# Nanobody substitutions against an SRA1/Sec31 domain-containing protein

The target is the SRA1/Sec31 domain-containing protein of *Allomyces macrogynus*, possibly a single domain of it.

Target sequence: MTIPGWNDPNAAIFHAHLDDTADAAQDQVHARLAAVVDKVKAAPPAGLNTRIIADSEKRLQDVLQRLHTHALPTPLAAQIALVLDAYEAQNADETARQLQTLSTSFVDESRWIVGLRRLLAA

Starting nanobody and first reference, numbered sequentially along the chain: QVQLQESGGGLVQAGGSLRLSCAASGGTSSLGIMGWFRQAPGKEREFVAASLLALGRRYYADSVRGRFTISRDNAKNTVYLEMNSLKPEDTAVYYCAAATGVPPEFYEVSSYDFWGQGTQVTVSS

Modelled complex:
Amino acid sequence: MTIPGWNDPNAAIFHAHLDDTADAAQDQVHARLAAVVDKVKAAPPAGLNTRIIADSEKRLQDVLQRLHTHALPTPLAAQIALVLDAYEAQNADETARQLQTLSTSFVDESRWIVGLRRLLAA
Amino acid sequence: QVQLQESGGGLVQAGGSLRLSCAASGGTSSLGIMGWFRQAPGKEREFVAASLLALGRRYYADSVRGRFTISRDNAKNTVYLEMNSLKPEDTAVYYCAAATGVPPEFYEVSSYDFWGQGTQVTVSS
Repeated sequence: MTIPGWNDPNAAIFHAHLDDTADAAQDQVHARLAAVVDKVKAAPPAGLNTRIIADSEKRLQDVLQRLHTHALPTPLAAQIALVLDAYEAQNADETARQLQTLSTSFVDESRWIVGLRRLLAA
Repeated sequence: QVQLQESGGGLVQAGGSLRLSCAASGGTSSLGIMGWFRQAPGKEREFVAASLLALGRRYYADSVRGRFTISRDNAKNTVYLEMNSLKPEDTAVYYCAAATGVPPEFYEVSSYDFWGQGTQVTVSS
């Protein structure tokens, strides 16, 4: 049985918002993620040494480049935004939950997600 | 545990309008997406619309795009489906659905963790 809009997984269901642009959303996520990297480098949390910060930043270059060029799938960008929302609200439990969801939902992204988890750990 | 409660279904003539509501309660802080599916008699449940929490993005199945609008009231953890220009083929049980985070295949039934019991919409010709 064919479900309307379901049998075209690349296009029919992933419509842009009627009133929004997809590019502006990824620009915002890019800026927010880059700001986290800058913040952690400028004021490293206790227990997070310079070598770990540098490795984590290196891992994140893939996702940062993809956000900058608007090449990230929208569900992934939205999940990153949820992680950042929790982190910016200083909600450690929710940050951990959203990082776990990021890891389990996007298994092919593990290399840079490890970097993100390290930067957001207290 | 997240619980979803739909309301607003009913009988309407073709060309008419209805507004469905879905209130979420319990442990809702980790939800990343809420949306609507529908199931017509003898058919499988199909995606209708979804609203992402973080980016304000809204998605619609091709069959309802331009006629249906999903919206959300974050203060009440409630999503709405405003259905306009209704057709007899829109007749179905409409289900509210939600998931923690944002699943990559959010148009699939299996991606959603929580479901309401459904509300009937009947569009007469």

All structures and binding effects described here are inferred by computation, not observed in experiments.

## P104A

P104A, in the binder's CDR3, is predicted to weaken binding, and the starting design remains the reference. The proline rests against target S105 and F106. The mutant cannot be placed reliably on the target, so any role for lost ring packing or a looser loop is conjecture.

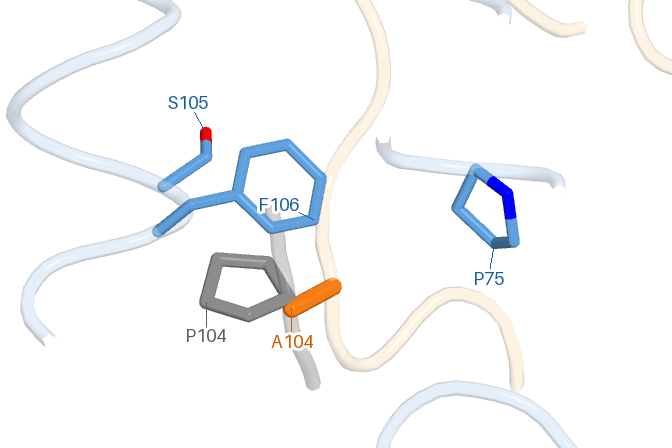
P104A near target P75, S105 and F106, with the old side chain gray, the new one orange and target residues blue. Here and below, any dashes link polar atoms that lie close in one sampled model; the text follows the consensus of the predictions, so the two can differ.

## Y107L

The CDR3 substitution Y107L is computed to be favorable and becomes the reference. The tyrosine lies against target I13 and F14, whereas leucine meets I13 and A16. A smaller aliphatic group may fit this nonpolar stretch better, even though binder framework residues F47 and D62 lose their respective contacts with target I13 and A12.

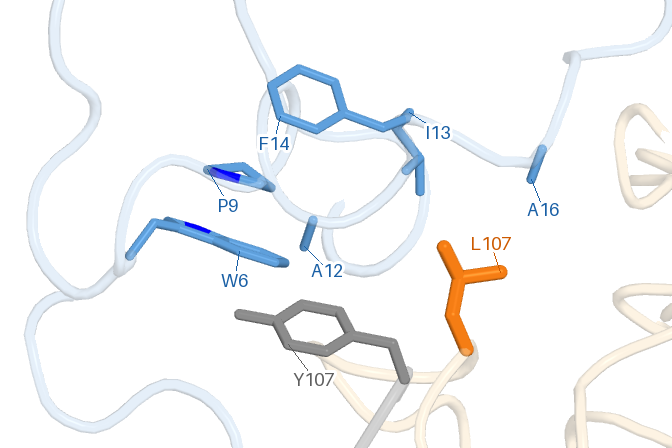
Y107L with target A12, I13, F14 and A16.

## F106W

F106W, in the binder's CDR3, is predicted to weaken binding greatly and is dropped. The phenyl ring sits on target P75, a common pairing of aromatic and proline rings. The larger indole may not fit there, but the modelled complex is too uncertain to show this.

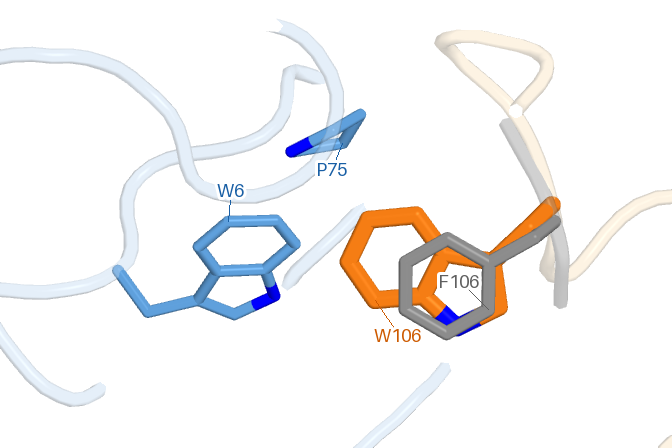
Binder F106W beside target W6 and P75.

## R57V

With R57V in CDR2, the nanobody is predicted to bind much more tightly, and the reference now carries both Y107L and R57V. Valine keeps the arginine's contacts with target A22 and T74 and adds L18. Nearby, binder A54 gains target A81, and binder R58 forms a backbone hydrogen bond with target D19. A short, uncharged side chain plausibly lets the whole loop settle against the target.

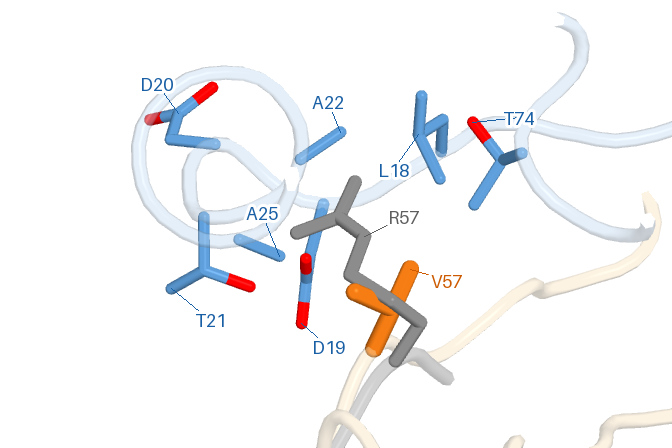
R57V among target L18, D19, A22 and T74.

## P104W

P104W in CDR3 is computed to be strongly unfavorable, so the reference keeps its proline. Tryptophan still touches target F106 but exchanges target S105 for P73. Its broad surface apparently cannot replace the compact shape or backbone restraint of proline.

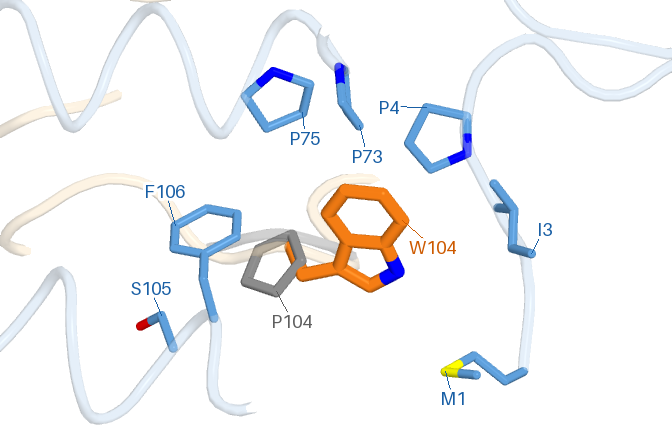
P104W with target P73, P75, S105 and F106.

## G32P

The CDR1 mutant G32P is predicted to bind much more weakly and is set aside. Glycine only grazes target L82, while proline makes firmer contact with it. Elsewhere, binder S30 loses its hydrogen bond to target E94, and binder L52 and A54 lose target A78 and A81, respectively. The rigid ring seems to gain local packing at the expense of how both CDR1 and CDR2 sit.

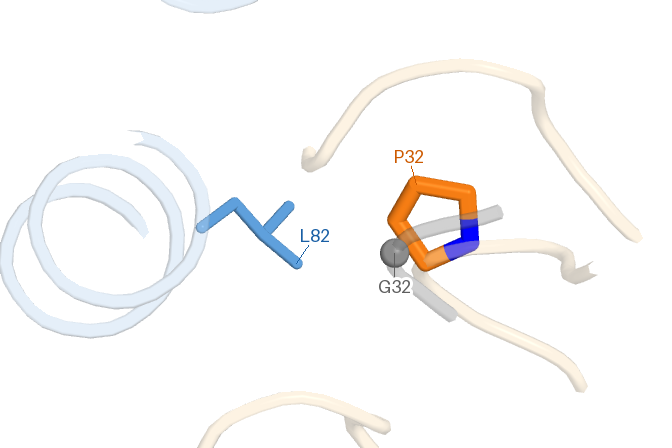
G32P next to target L82.

## S29I

S29I, also in CDR1, leaves predicted binding about the same and is not kept. Serine is at the fringe of target E94, and isoleucine is just as marginal to target R97. Binder T100 gains a hydrogen bond to target R97 and a backbone one to Q98, while binder S30 loses its bond to E94. These changes may offset one another.

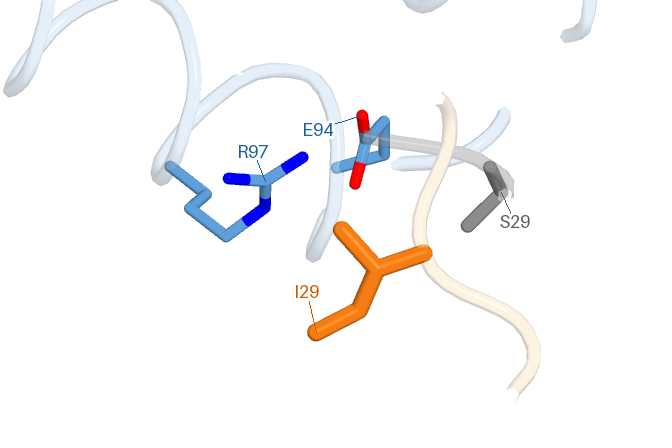
S29I near target E94 and R97.

## G56S

G56S in CDR2 is computed to be roughly neutral, and the reference stands. Glycine and serine alike only brush target D19 and T21, so the added hydroxyl appears to be tolerated without finding a partner.

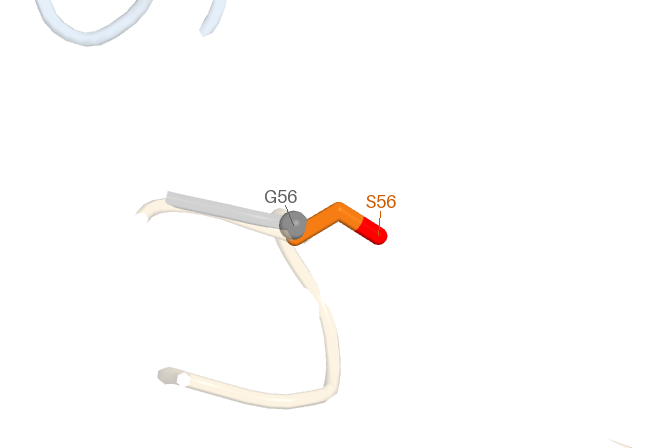
G56S, with no target residue near enough to be drawn.

## P104L

P104L is predicted to weaken binding and is not carried forward. In place of the CDR3 proline's contacts with target S105 and F106, leucine meets target P75 and F106. Binder D62 also loses its packing and main-chain hydrogen bond with target H15. Since alanine, leucine and tryptophan all fall short, the proline's geometry probably matters more than nonpolar bulk.

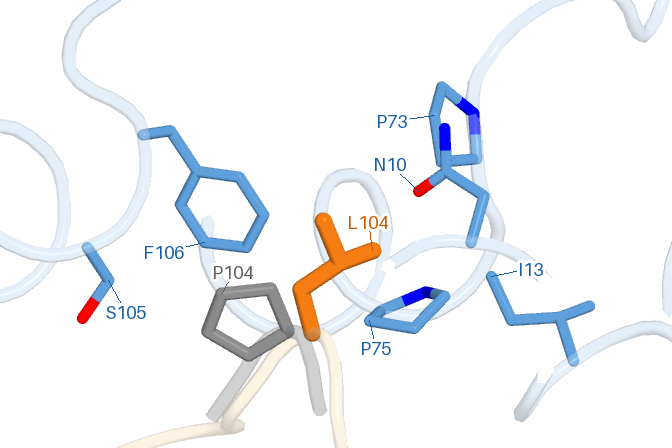
P104L with target P73, P75, S105 and F106.

## A54L

The CDR2 substitution A54L is computed to be unfavorable, so alanine stays. Leucine retains the contacts with target A81 and L82 and extends to D85, while binder L55 gains target V29. The added contacts do not explain the outcome, although crowding the helix or bringing a nonpolar group against the D85 carboxylate could carry a cost.

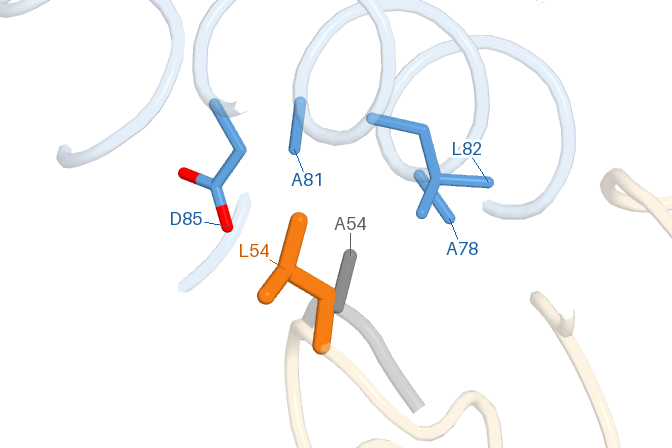
A54L facing target A78, A81, L82 and D85.

## V57I

V57I in CDR2 is predicted to bind about as tightly as the reference, which keeps valine. Isoleucine holds target A22 and T74 and trades L18 for A25, and binder L55 picks up target V29. The site seems to accept a slightly longer branched side chain without rewarding it.

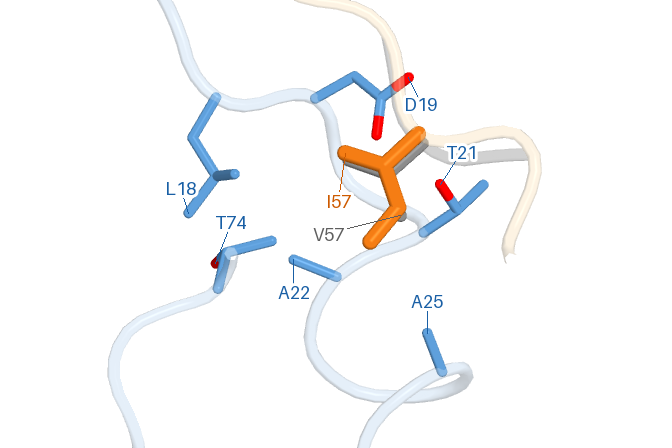
V57I among target L18, A22, A25 and T74.

## G32L

A large weakening of binding is predicted for G32L in CDR1, and the glycine is retained. Its slight contact with target L82 cannot be compared with leucine's, because the mutant has no dependable bound arrangement. Together with G32P, this suggests a need for glycine's small size or backbone freedom.

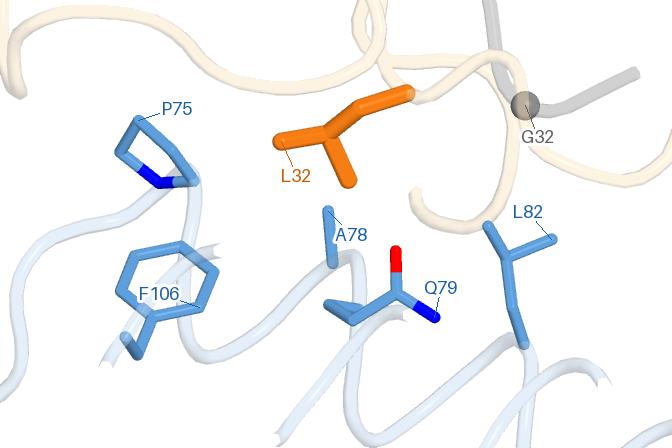
G32L with target A78, Q79, L82 and F106.

## Y59W

The CDR2 mutant Y59W is predicted to bind more weakly, leaving the reference unchanged. Tyrosine leans on target L18. Tryptophan spreads across the target's A16, H17 and L18 strand and reaches T74, while binder F47 gains target A16. This wider footprint offers no clear reason for the loss.

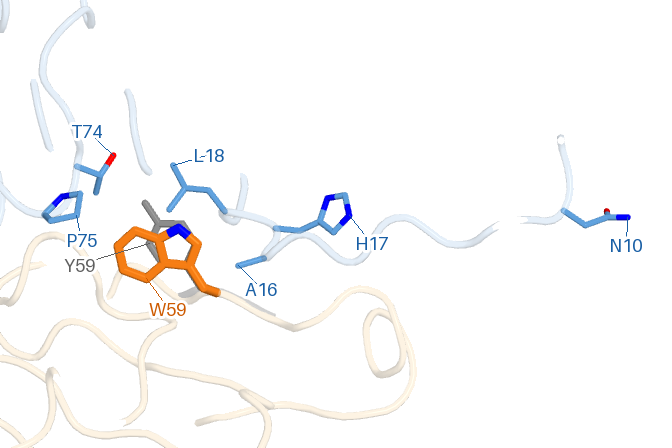
Y59W alongside target A16, H17, L18 and T74.

## L55M

L55M in CDR2 has little computed effect on binding and is not adopted. Leucine lies against target helix residues A25, A77, A78 and A81, and methionine keeps all but A81. This alanine-rich surface appears to suit either nonpolar side chain.

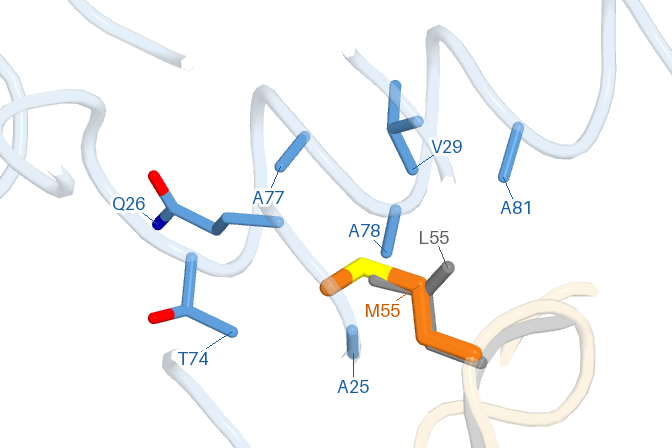
L55M against target A25, A77, A78 and A81.

## F106V

F106V in the binder's CDR3 is predicted to strengthen binding, and it joins Y107L and R57V in the reference. Valine rests on target P75, as phenylalanine does. Binder L55 gains target V29, while binder D62 loses target H17. With tryptophan faring far worse, the trend suggests that a smaller side chain covers P75 adequately and lets the rest of the interface seat more easily.

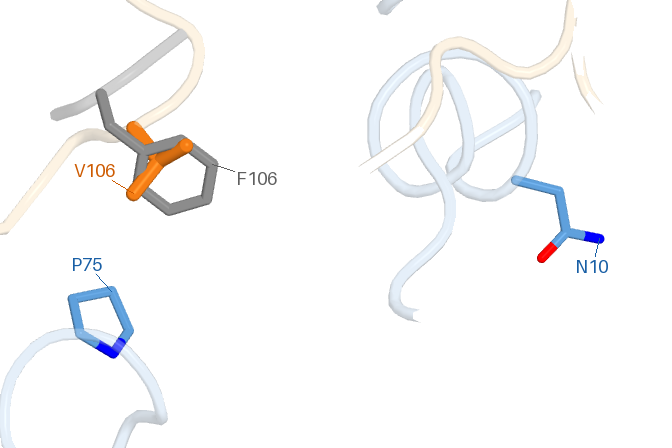
Binder F106V beside target N10 and P75.

## V57R

Restoring the CDR2 arginine through V57R is computed to be strongly unfavorable, so valine stays. In this reference valine touches target A22 and T74, and arginine touches both plus L18. Contact with L18 is therefore unlikely to explain the earlier benefit of R57V. More telling, binder L52, A54 and L55 lose target A78, A81 and V29, respectively, supporting the idea that the long, charged side chain disturbs its neighbors' packing.

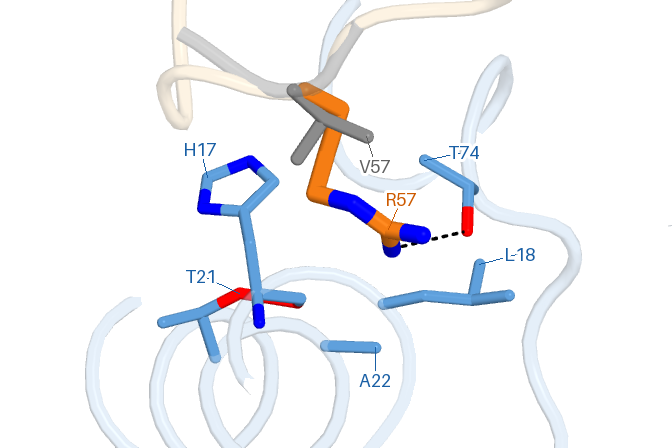
V57R near target L18, A22 and T74, with the old binder superimposed on the new pose.

## L52G

L52G in CDR2 is predicted to weaken binding sharply and is discarded. Leucine spans target T74 and A78, a helical turn apart, whereas glycine makes no lasting contact. Binder V57 also loses target A22, binder R58 its backbone hydrogen bond to target D19, and binder V102 its packing against target Q79. The leucine thus appears to support both CDR2 and part of CDR3.

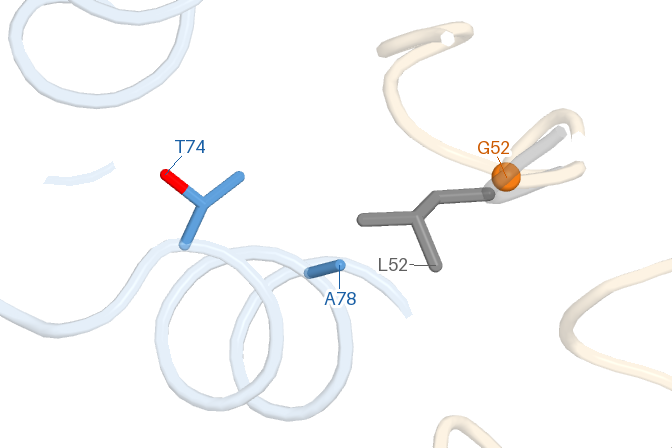
L52G opposite target T74 and A78.

## R57V, F106V and Y107L together

The best design overall carries R57V, F106V and Y107L. It is predicted to bind much more tightly than the starting nanobody, and its interface is modelled with confidence.

Final sequence: QVQLQESGGGLVQAGGSLRLSCAASGGTSSLGIMGWFRQAPGKEREFVAASLLALGVRYYADSVRGRFTISRDNAKNTVYLEMNSLKPEDTAVYYCAAATGVPPEVLEVSSYDFWGQGTQVTVSS

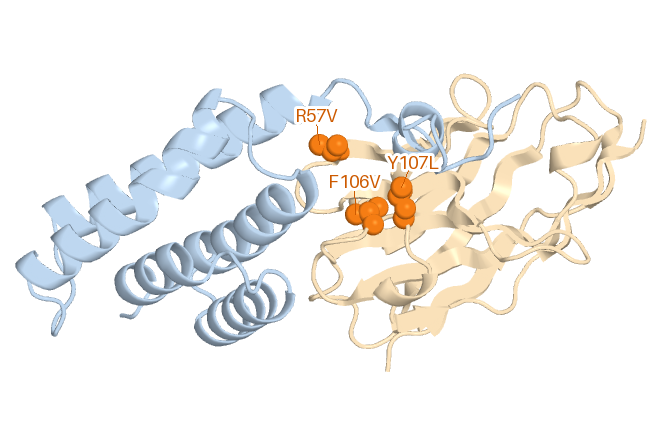
The whole final complex, with the target pale blue, the binder pale orange and side chains that differ from the start as orange spheres.

## What the predictions favor on this target

The predictions favor a compact, nonpolar CDR2 against the target's alanine-rich helices. On the binder, that means leucine at 52 over target T74 and A78, alanine at 54 against target A81 and L82, leucine or methionine at 55, and valine or isoleucine at 57. In CDR3 they favor proline at 104 against target S105 and F106, and aliphatic over aromatic residues at 106 and 107, with valine on target P75 and leucine on target A16.

Polar contacts border this core in the model. Binder R58, Y60 and D62 pair backbone to backbone with target D19, H17 and H15, respectively, and R58 adds a salt bridge to D19. Binder S30 hydrogen-bonds to target E94, and binder V102 combines helix packing with a backbone bond to target Q79. These binder positions are not varied here, so their side-chain preferences remain open.

The computed outcomes argue against replacing binder G32 or P104, removing the L52 side chain, placing arginine at 57, or adding bulk at 54, 59 or 106. Larger side chains can touch more of this target and still be predicted to bind more weakly, so the favored ones are generally those that fit their own site and leave neighboring packing intact.